Client: The target is a membrane protein from Salmonella enterica.

Target sequence: MVDYGTIRLATLSATDVNQLGTKDVSLSISCPSATKAAWTITDDRADTHPGASVISIANGDMTNSIVSDTTMSYGVGKTTEGVKIGAFSIYTDTANVTADGVKSDAISGTVDSPVWQKSSTGIIKNGNMEMFTVATKGTTEPVPYTLAIFPLKTSLAIQNTATLAITDDTDLDGQATITLKYL

Starting minibinder: MTEEEFEKLKKEVEEARKKLLERIREERGEEALKELMKELEKYPYTVEILAPPPSEDKNELKFPVRGLY

Predicted starting complex, target first:
């Protein structure tokens, strides 16, 4: 679970989208024997995304600095009055991906007929559109592994406080489902 | 997947991880192993997927993101 903790109202803008920063999370895939595997992801809160014209996410120090596309971001729930709160992005720190302890390239391909490409931005598209895995540096062929590590960042943005109009404690309720695919 | 099958998977993955770490130590040295362990421990949030043998079962993981406004 990635936890943004308590978000204090006094620190938030009443007029601008609030950028709440990044959290670092490590995704590991552990296999009982060398296995060629990829993963895909869906947004379990997609119906709570405010929409690309409403929310944009600053990805901090990543190469894809602003994200608004709903295929690249994830909803975080609604207020009790039904106002859609915000969204987060997920992106891989592509310089630090490993397979079996060896620095490797993060690669992606479409779920149905993958043509594997190096993941230059690291952005993680939802909707089971892409599969993500690892390749030996300088190649695009998925490699088998017993342990793959994907260093991830989440970046969160929420709407301005005038729009949110929250008067009581409100939980952010984001969730994605990661699915393992065998190649 | 039954709970017994899951516990077996956990043990098999644990053994495979242990063998991998020993291989890293033997081939790349103790310092390379320490660097890998240091990298693994620096993340405040971790999500681990245990990959079962290819099957229709339990290959999904929930990734929750929370906060209190």
């Amino acid at each position: 679970m990635v936890d943004y903790g308590t978000i204090r109202l006094a620190t938030l803008s009443a007029t601008d989208v609030n950028q709440l920063g990044t959290k670092d999370v490590s995704l590991s895939i552990s296999c009982p024997s060398a296995t060629k595997a990829a993963w895909t992801i869906t947004d379990d809160r997609a119906d709570t995304h405010p929409g690309a014209s409403v929310i944009s996410i600053a990805n901090g120090d990543m190469t894809n600095s602003i994200v608004s596309d709903t295929t690249m971001s994830y909803g975080v729930g609604k207020t009790t009055e039904g106002v859609k709160i915000g969204a987060f992005s997920i992106y891989t720190d592509t310089a630090n991906v490993t397979a079996d302890g060896v620095k490797s390239d993060a690669i992606s391909g479409t779920v149905d007929s993958p043509v594997w490409q190096k993941s230059s931005t690291g952005i993680i598209k939802n909707g089971n559109m892409e599969m993500f895995t690892v390749a030996t540096k300088g190649t695009t062929e998925p490699v088998p592994y017993t342990l793959a590590i994907f260093p991830l960042k989440t970046s969160l943005a929420i709407q301005n406080t005038a729009t949110l109009a929250i008067t009581d404690d409100t939980d952010l309720d984001g969730q994605a489902t990661i699915t393992l695919k065998y190649l | 997947m039954t709970e017994e099958e899951f516990e077996k998977l956990k043990k098999e993955v644990e053994e495979a991880r242990k063998k991998l770490l020993e291989r890293i130590r033997e081939e790349r040295g103790e310092e390379a192993l320490k660097e890998l362990m240091k990298e693994l421990e620096k993340y405040p949030y971790t999500v681990e997927i245990l990959a079962p043998p290819p099957s229709e079962d339990k290959n999904e993981l929930k990734f929750p993101v929370r906060g209190l406004y």

Consultant: All structures and binding effects here are computed, so however plausible, they remain unmeasured predictions.

Client: What does Y to L at position 69 of the binder do?

Consultant: It is predicted to be beneficial, and becomes the reference. Leucine keeps the backbone hydrogen bond to target T170 and trades contacts with I158 and L164 for I7 and L172. This greasy pocket may prefer a side chain without a hydroxyl.

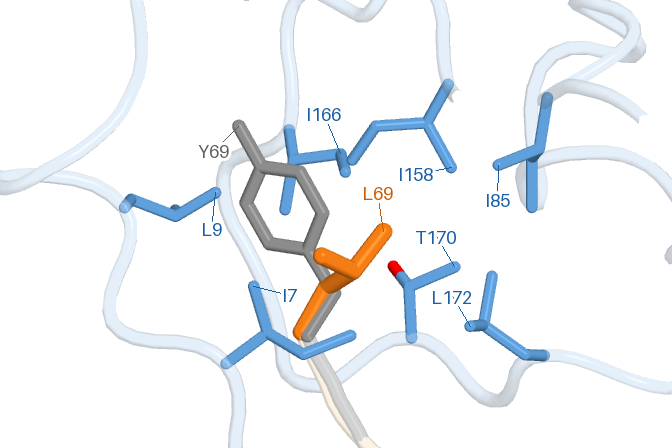
Y to L at position 69 beside target I7, L9 and L172, with the old side chain gray, the new orange and target residues blue. Dashes in these pictures mark polar contacts in a single prediction; the text counts only contacts that most of the models share.

Client: And A to S at position 51?

Consultant: The mutation is predicted to destabilize the complex. This loop residue still meets target S30 and C31, and adds a hydrogen bond to Y182. Perhaps that bond cannot repay stripping water from the hydroxyl.

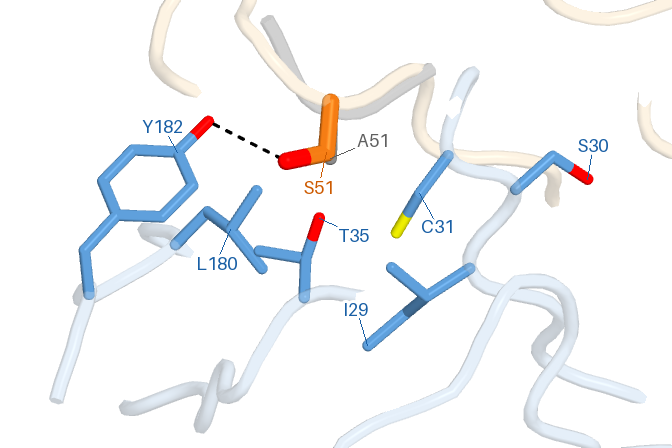
A to S at position 51, near target S30, C31 and Y182.

Client: What about T to M at position 46?

Consultant: That is predicted to be neutral. Both residues only graze target V25 and S26 from the first strand, so the longer chain apparently finds little to hold.

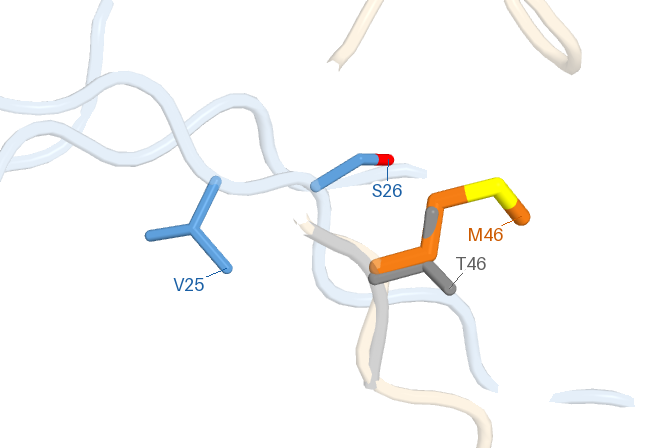
T to M at position 46, beside target V25 and S26.

Client: L to Q at position 20?

Consultant: It is predicted to be strongly deleterious. Leucine, in the first helix, rests against target D100 and L147. With glutamine the binder cannot be placed reliably, so its contacts are unknown, but losing a fitted hydrophobic side chain is a plausible cause.

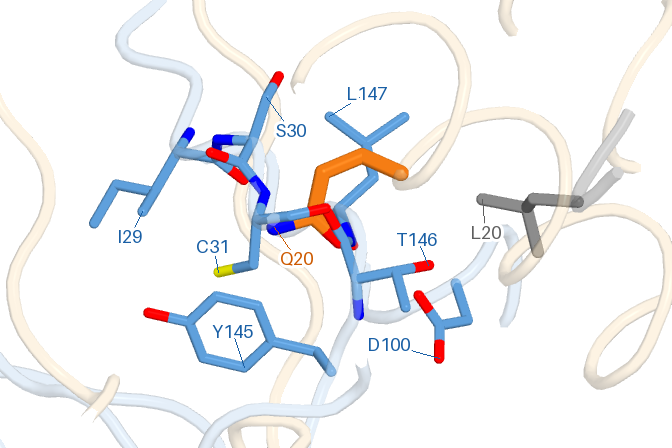
L to Q at position 20, overlaid on the reference pose near target D100 and L147.

Client: How about Y to F at position 43 with L to I at position 68?

Consultant: Together they are predicted to be neutral. F43 retains the loop's contacts with target D24, V25, S26 and P151. I68 still touches target D169 and bonds to G5 and I7 through its backbone, which either side chain allows.

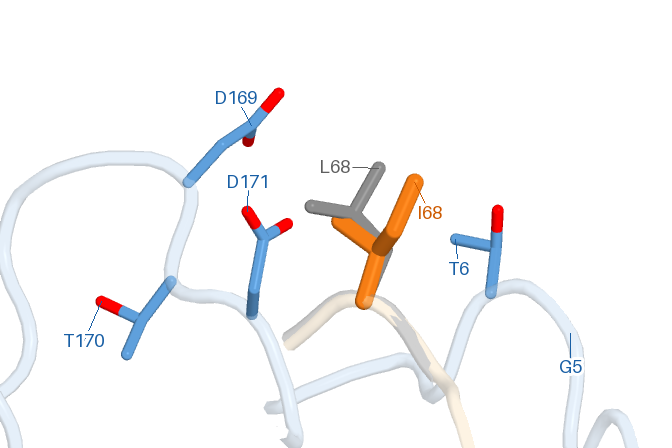
L to I at position 68, near target G5 and D169.

Client: And L to F at position 69?

Consultant: No real change is predicted. The ring keeps leucine's partners and also reaches target I85, I158 and D171, while binder L68 loses target D169. The pocket seems to accept either hydrophobic residue.

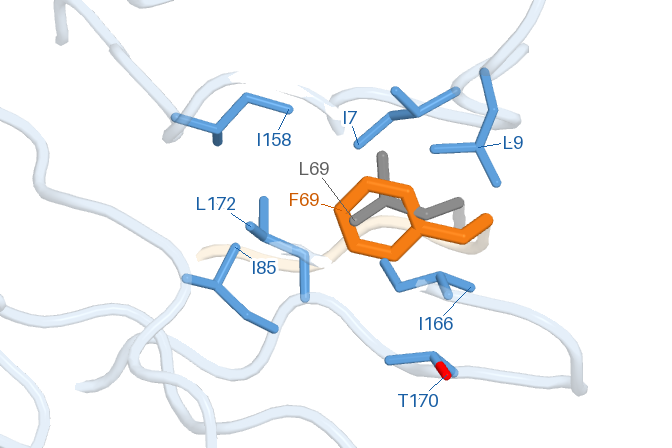
L to F at position 69, among target I7, I85, I158 and L172.

Client: What happens with L to V at position 61?

Consultant: This is predicted to stabilize the complex, and is carried forward. Both residues make the same backbone bond to target I178, so contacts don't explain the gain. Valine's preference for strands may help the binder's second strand hold its shape.

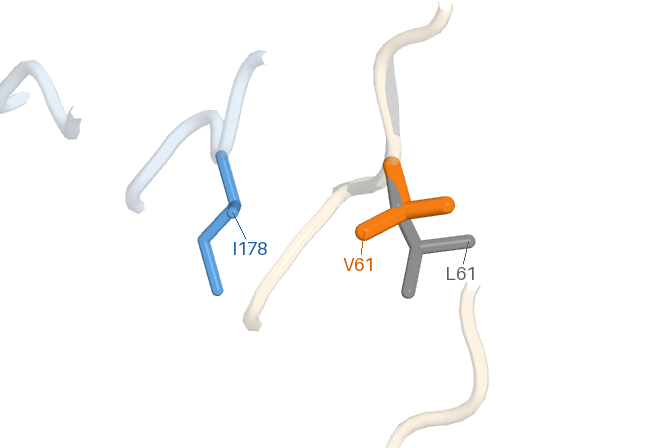
L to V at position 61, beside target I178.

Client: E to I at position 60?

Consultant: The prediction is neutral. Either side chain lies against target T177 and T179, suggesting that the charge matters little here.

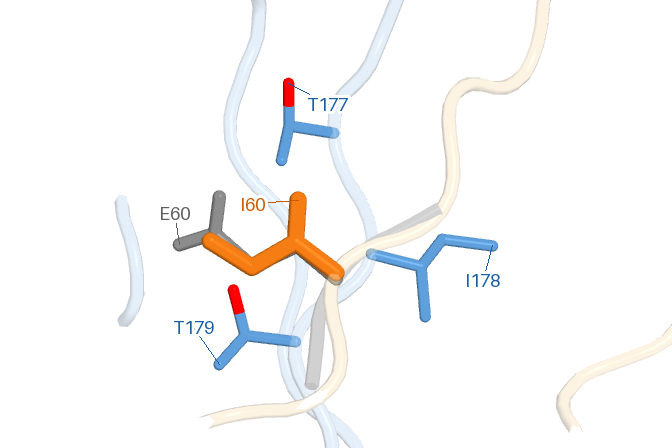
E to I at position 60, facing target T177 and T179.

Client: What about L to I at position 20?

Consultant: The design is predicted to destabilize the complex severely. Isoleucine touches target T146 instead of D100 and L147, and binder L9, V13 and L36 lose target P32, C31 and G101, respectively. Being hydrophobic is not enough: leucine's shape probably helps seat both helices.

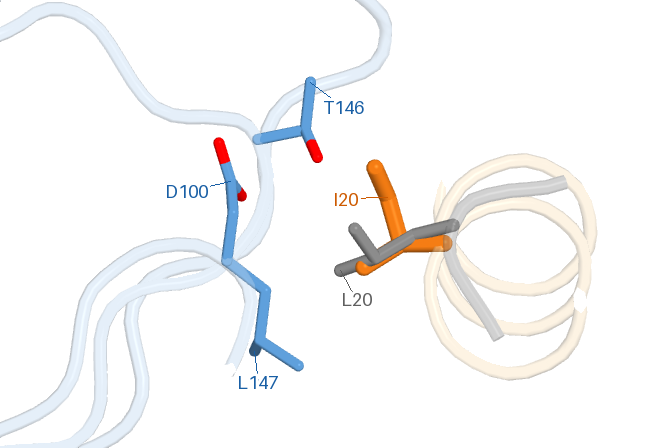
L to I at position 20, near target D100, T146 and L147.

Client: And E to Q at position 48 with V to P at position 65?

Consultant: The pair is predicted to be deleterious. Q48 loses the hydrogen bond to target S30. P65 gives up valine's contacts with target Y4 and F88 and its backbone bond to G174. Proline lacks the amide hydrogen used in strand pairing, making it a suspect, though neither mutation is tested alone.

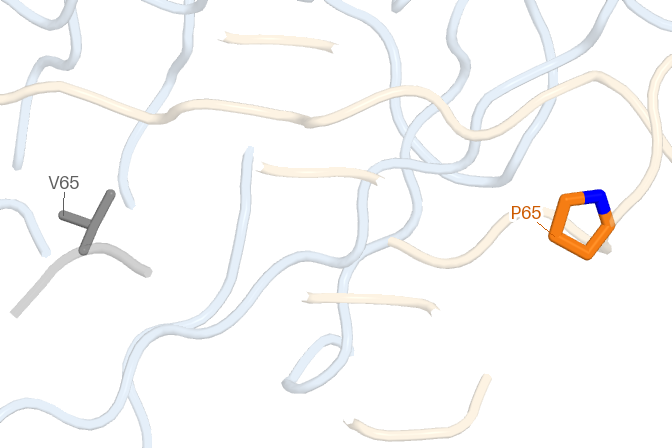
V to P at position 65, with the old binder overlaid on the new pose and no target residue close enough to draw.

Client: What does L to F at position 69 do now that V61 is present?

Consultant: Again it is predicted to be neutral. The ring adds target I85 and D171 while binder L68 loses target D169, so broader contact brings no evident advantage.

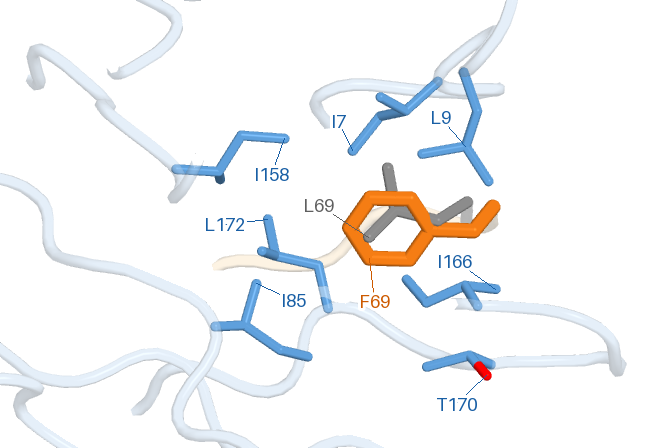
L to F at position 69, surrounded by target L9, I85 and I166.

Client: N to K at position 59?

Consultant: A beneficial effect is predicted, making this the reference. Like asparagine, lysine lies against target L180 and pairs with its backbone, while binder E48 loses its bond to target S30. These contacts leave the improvement unexplained.

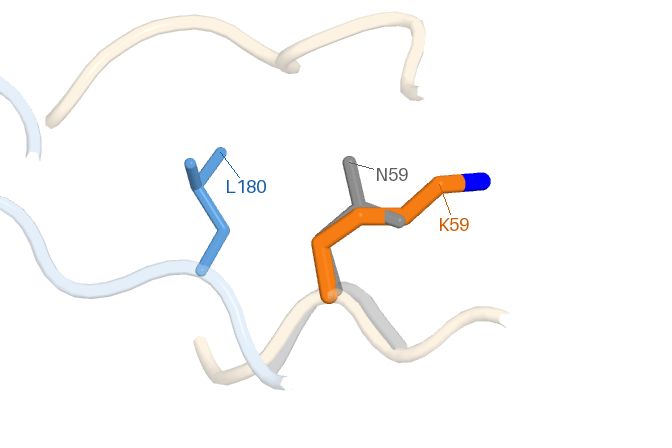
N to K at position 59, beside target L180.

Client: How about I to L at position 49?

Consultant: It is predicted to destabilize the complex. The backbone bonds to target S28 and S30 survive, but the side chain leaves L27 and I29 for L180. Isoleucine's branching close to the backbone probably fits this strand position better.

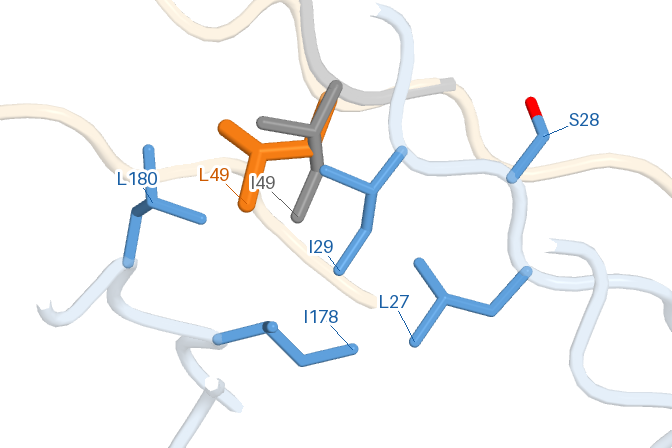
I to L at position 49, near target L27, I29 and L180.

Client: And L to F at position 21 with E to Y at position 39?

Consultant: Together they are predicted to stabilize the complex, and both are kept. Neither original residue has a lasting target contact. F21 merely brushes target L147, while Y39, in the second helix, covers I149 and P151 and forms a backbone hydrogen bond with S26. Binder L36 and L40 gain target I149 and L147, respectively, though Y43 loses P151. Better coverage of this hydrophobic patch may explain the gain, but the credit cannot be divided.

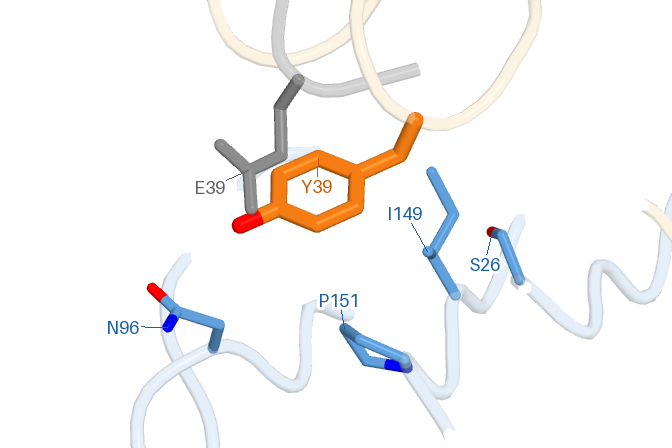
E to Y at position 39, near target S26, I149 and P151, with the old binder overlaid on the new pose.

Client: E to R at position 12?

Consultant: That mutation is predicted to be deleterious. Arginine, in the first helix, presses against target P32, which glutamate only skims. However, binder L36 and L40 lose their new contacts, and Y39 switches its bond from target S26 to N96. Disturbing the second helix may outweigh the local gain.

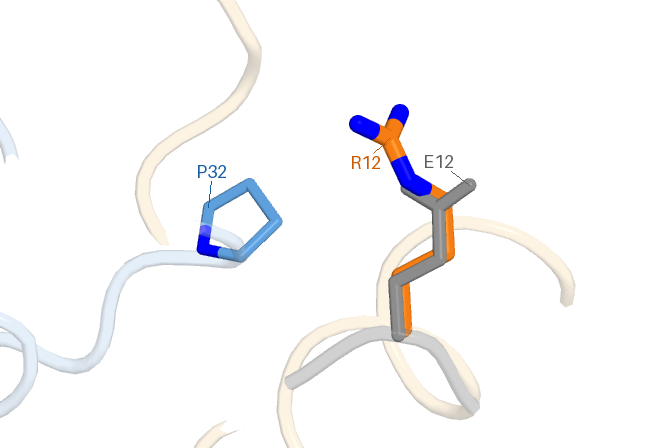
E to R at position 12, beside target P32.

Client: What about F to I at position 63?

Consultant: A large destabilization is predicted. Phenylalanine reaches from the second strand to target V2, V25, I90, T154, A176 and I178. Isoleucine keeps only I178 and the backbone bond to A176, probably leaving a hydrophobic pocket underfilled. The second helix loses contacts too.

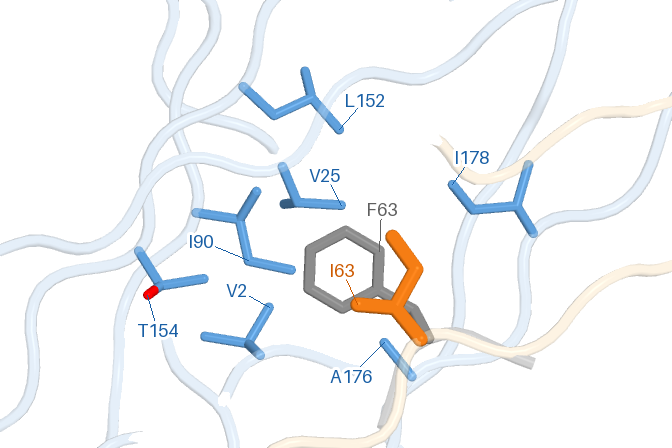
F to I at position 63, among target V2, V25, I90 and I178.

Client: And Y to D at position 45?

Consultant: It is predicted to be deleterious. Tyrosine lies across target M1, V2, D3, K23 and V25, and hydrogen bonds to the backbones of D3, D24 and S26. Aspartate only grazes S26. A short, charged side chain seems unable to replace the ring, and the strand pairing here is lost too.

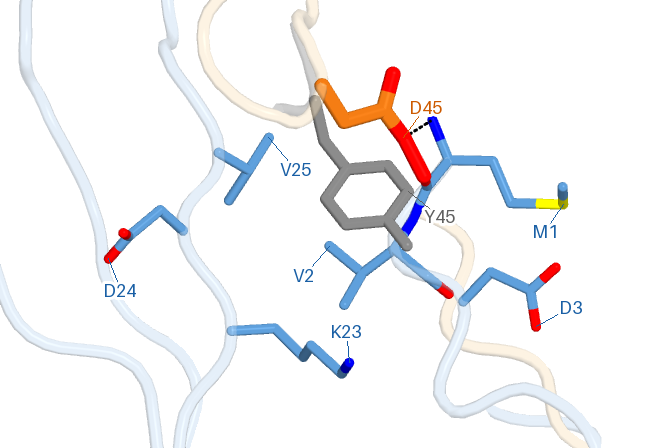
Y to D at position 45, near target M1, D3, K23 and V25.

Client: Which design is best overall, and what does this target want?

Consultant: The best combines F21, Y39, K59, V61 and L69, and is predicted to bind far better than the start, with a confidently modelled interface.

Final sequence: MTEEEFEKLKKEVEEARKKLFERIREERGEEALKELMKYLEKYPYTVEILAPPPSEDKKEVKFPVRGLL

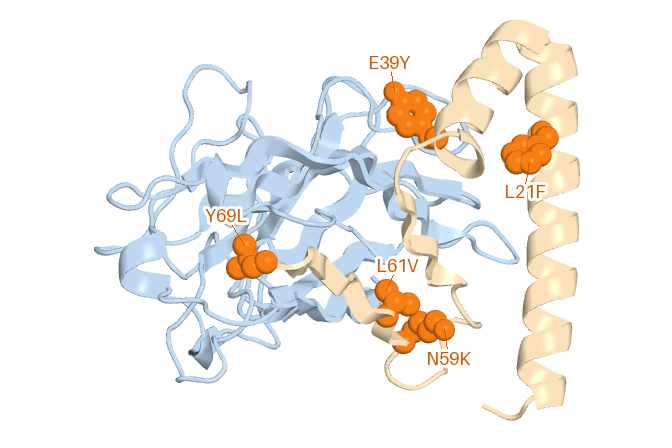
The final complex, with the target pale blue, the binder pale orange and side chains that differ from the start as orange spheres.

Consultant: The predictions favor two binder strands that pair with the target's backbone: positions 45 to 51 along target D24 to S30, and 59 to 69 between target T170 to L180 and V2 to I7. They favor hydrophobic side chains that fit: the large rings of Y45 and F63, isoleucine at 49, valine at 61, and leucine or phenylalanine at 69. On the helices, they favor leucine at 20, and F21 with Y39, near target L147, I149 and P151. Lysine is preferred at 59 for unclear reasons, while 46 and 60 tolerate the substitutions tried.

They argue most strongly against replacing L20 or shrinking F63. They also disfavor aspartate at 45, leucine at 49, serine at 51, arginine at 12 and, less certainly, proline at 65. An added contact alone does not ensure better predicted binding.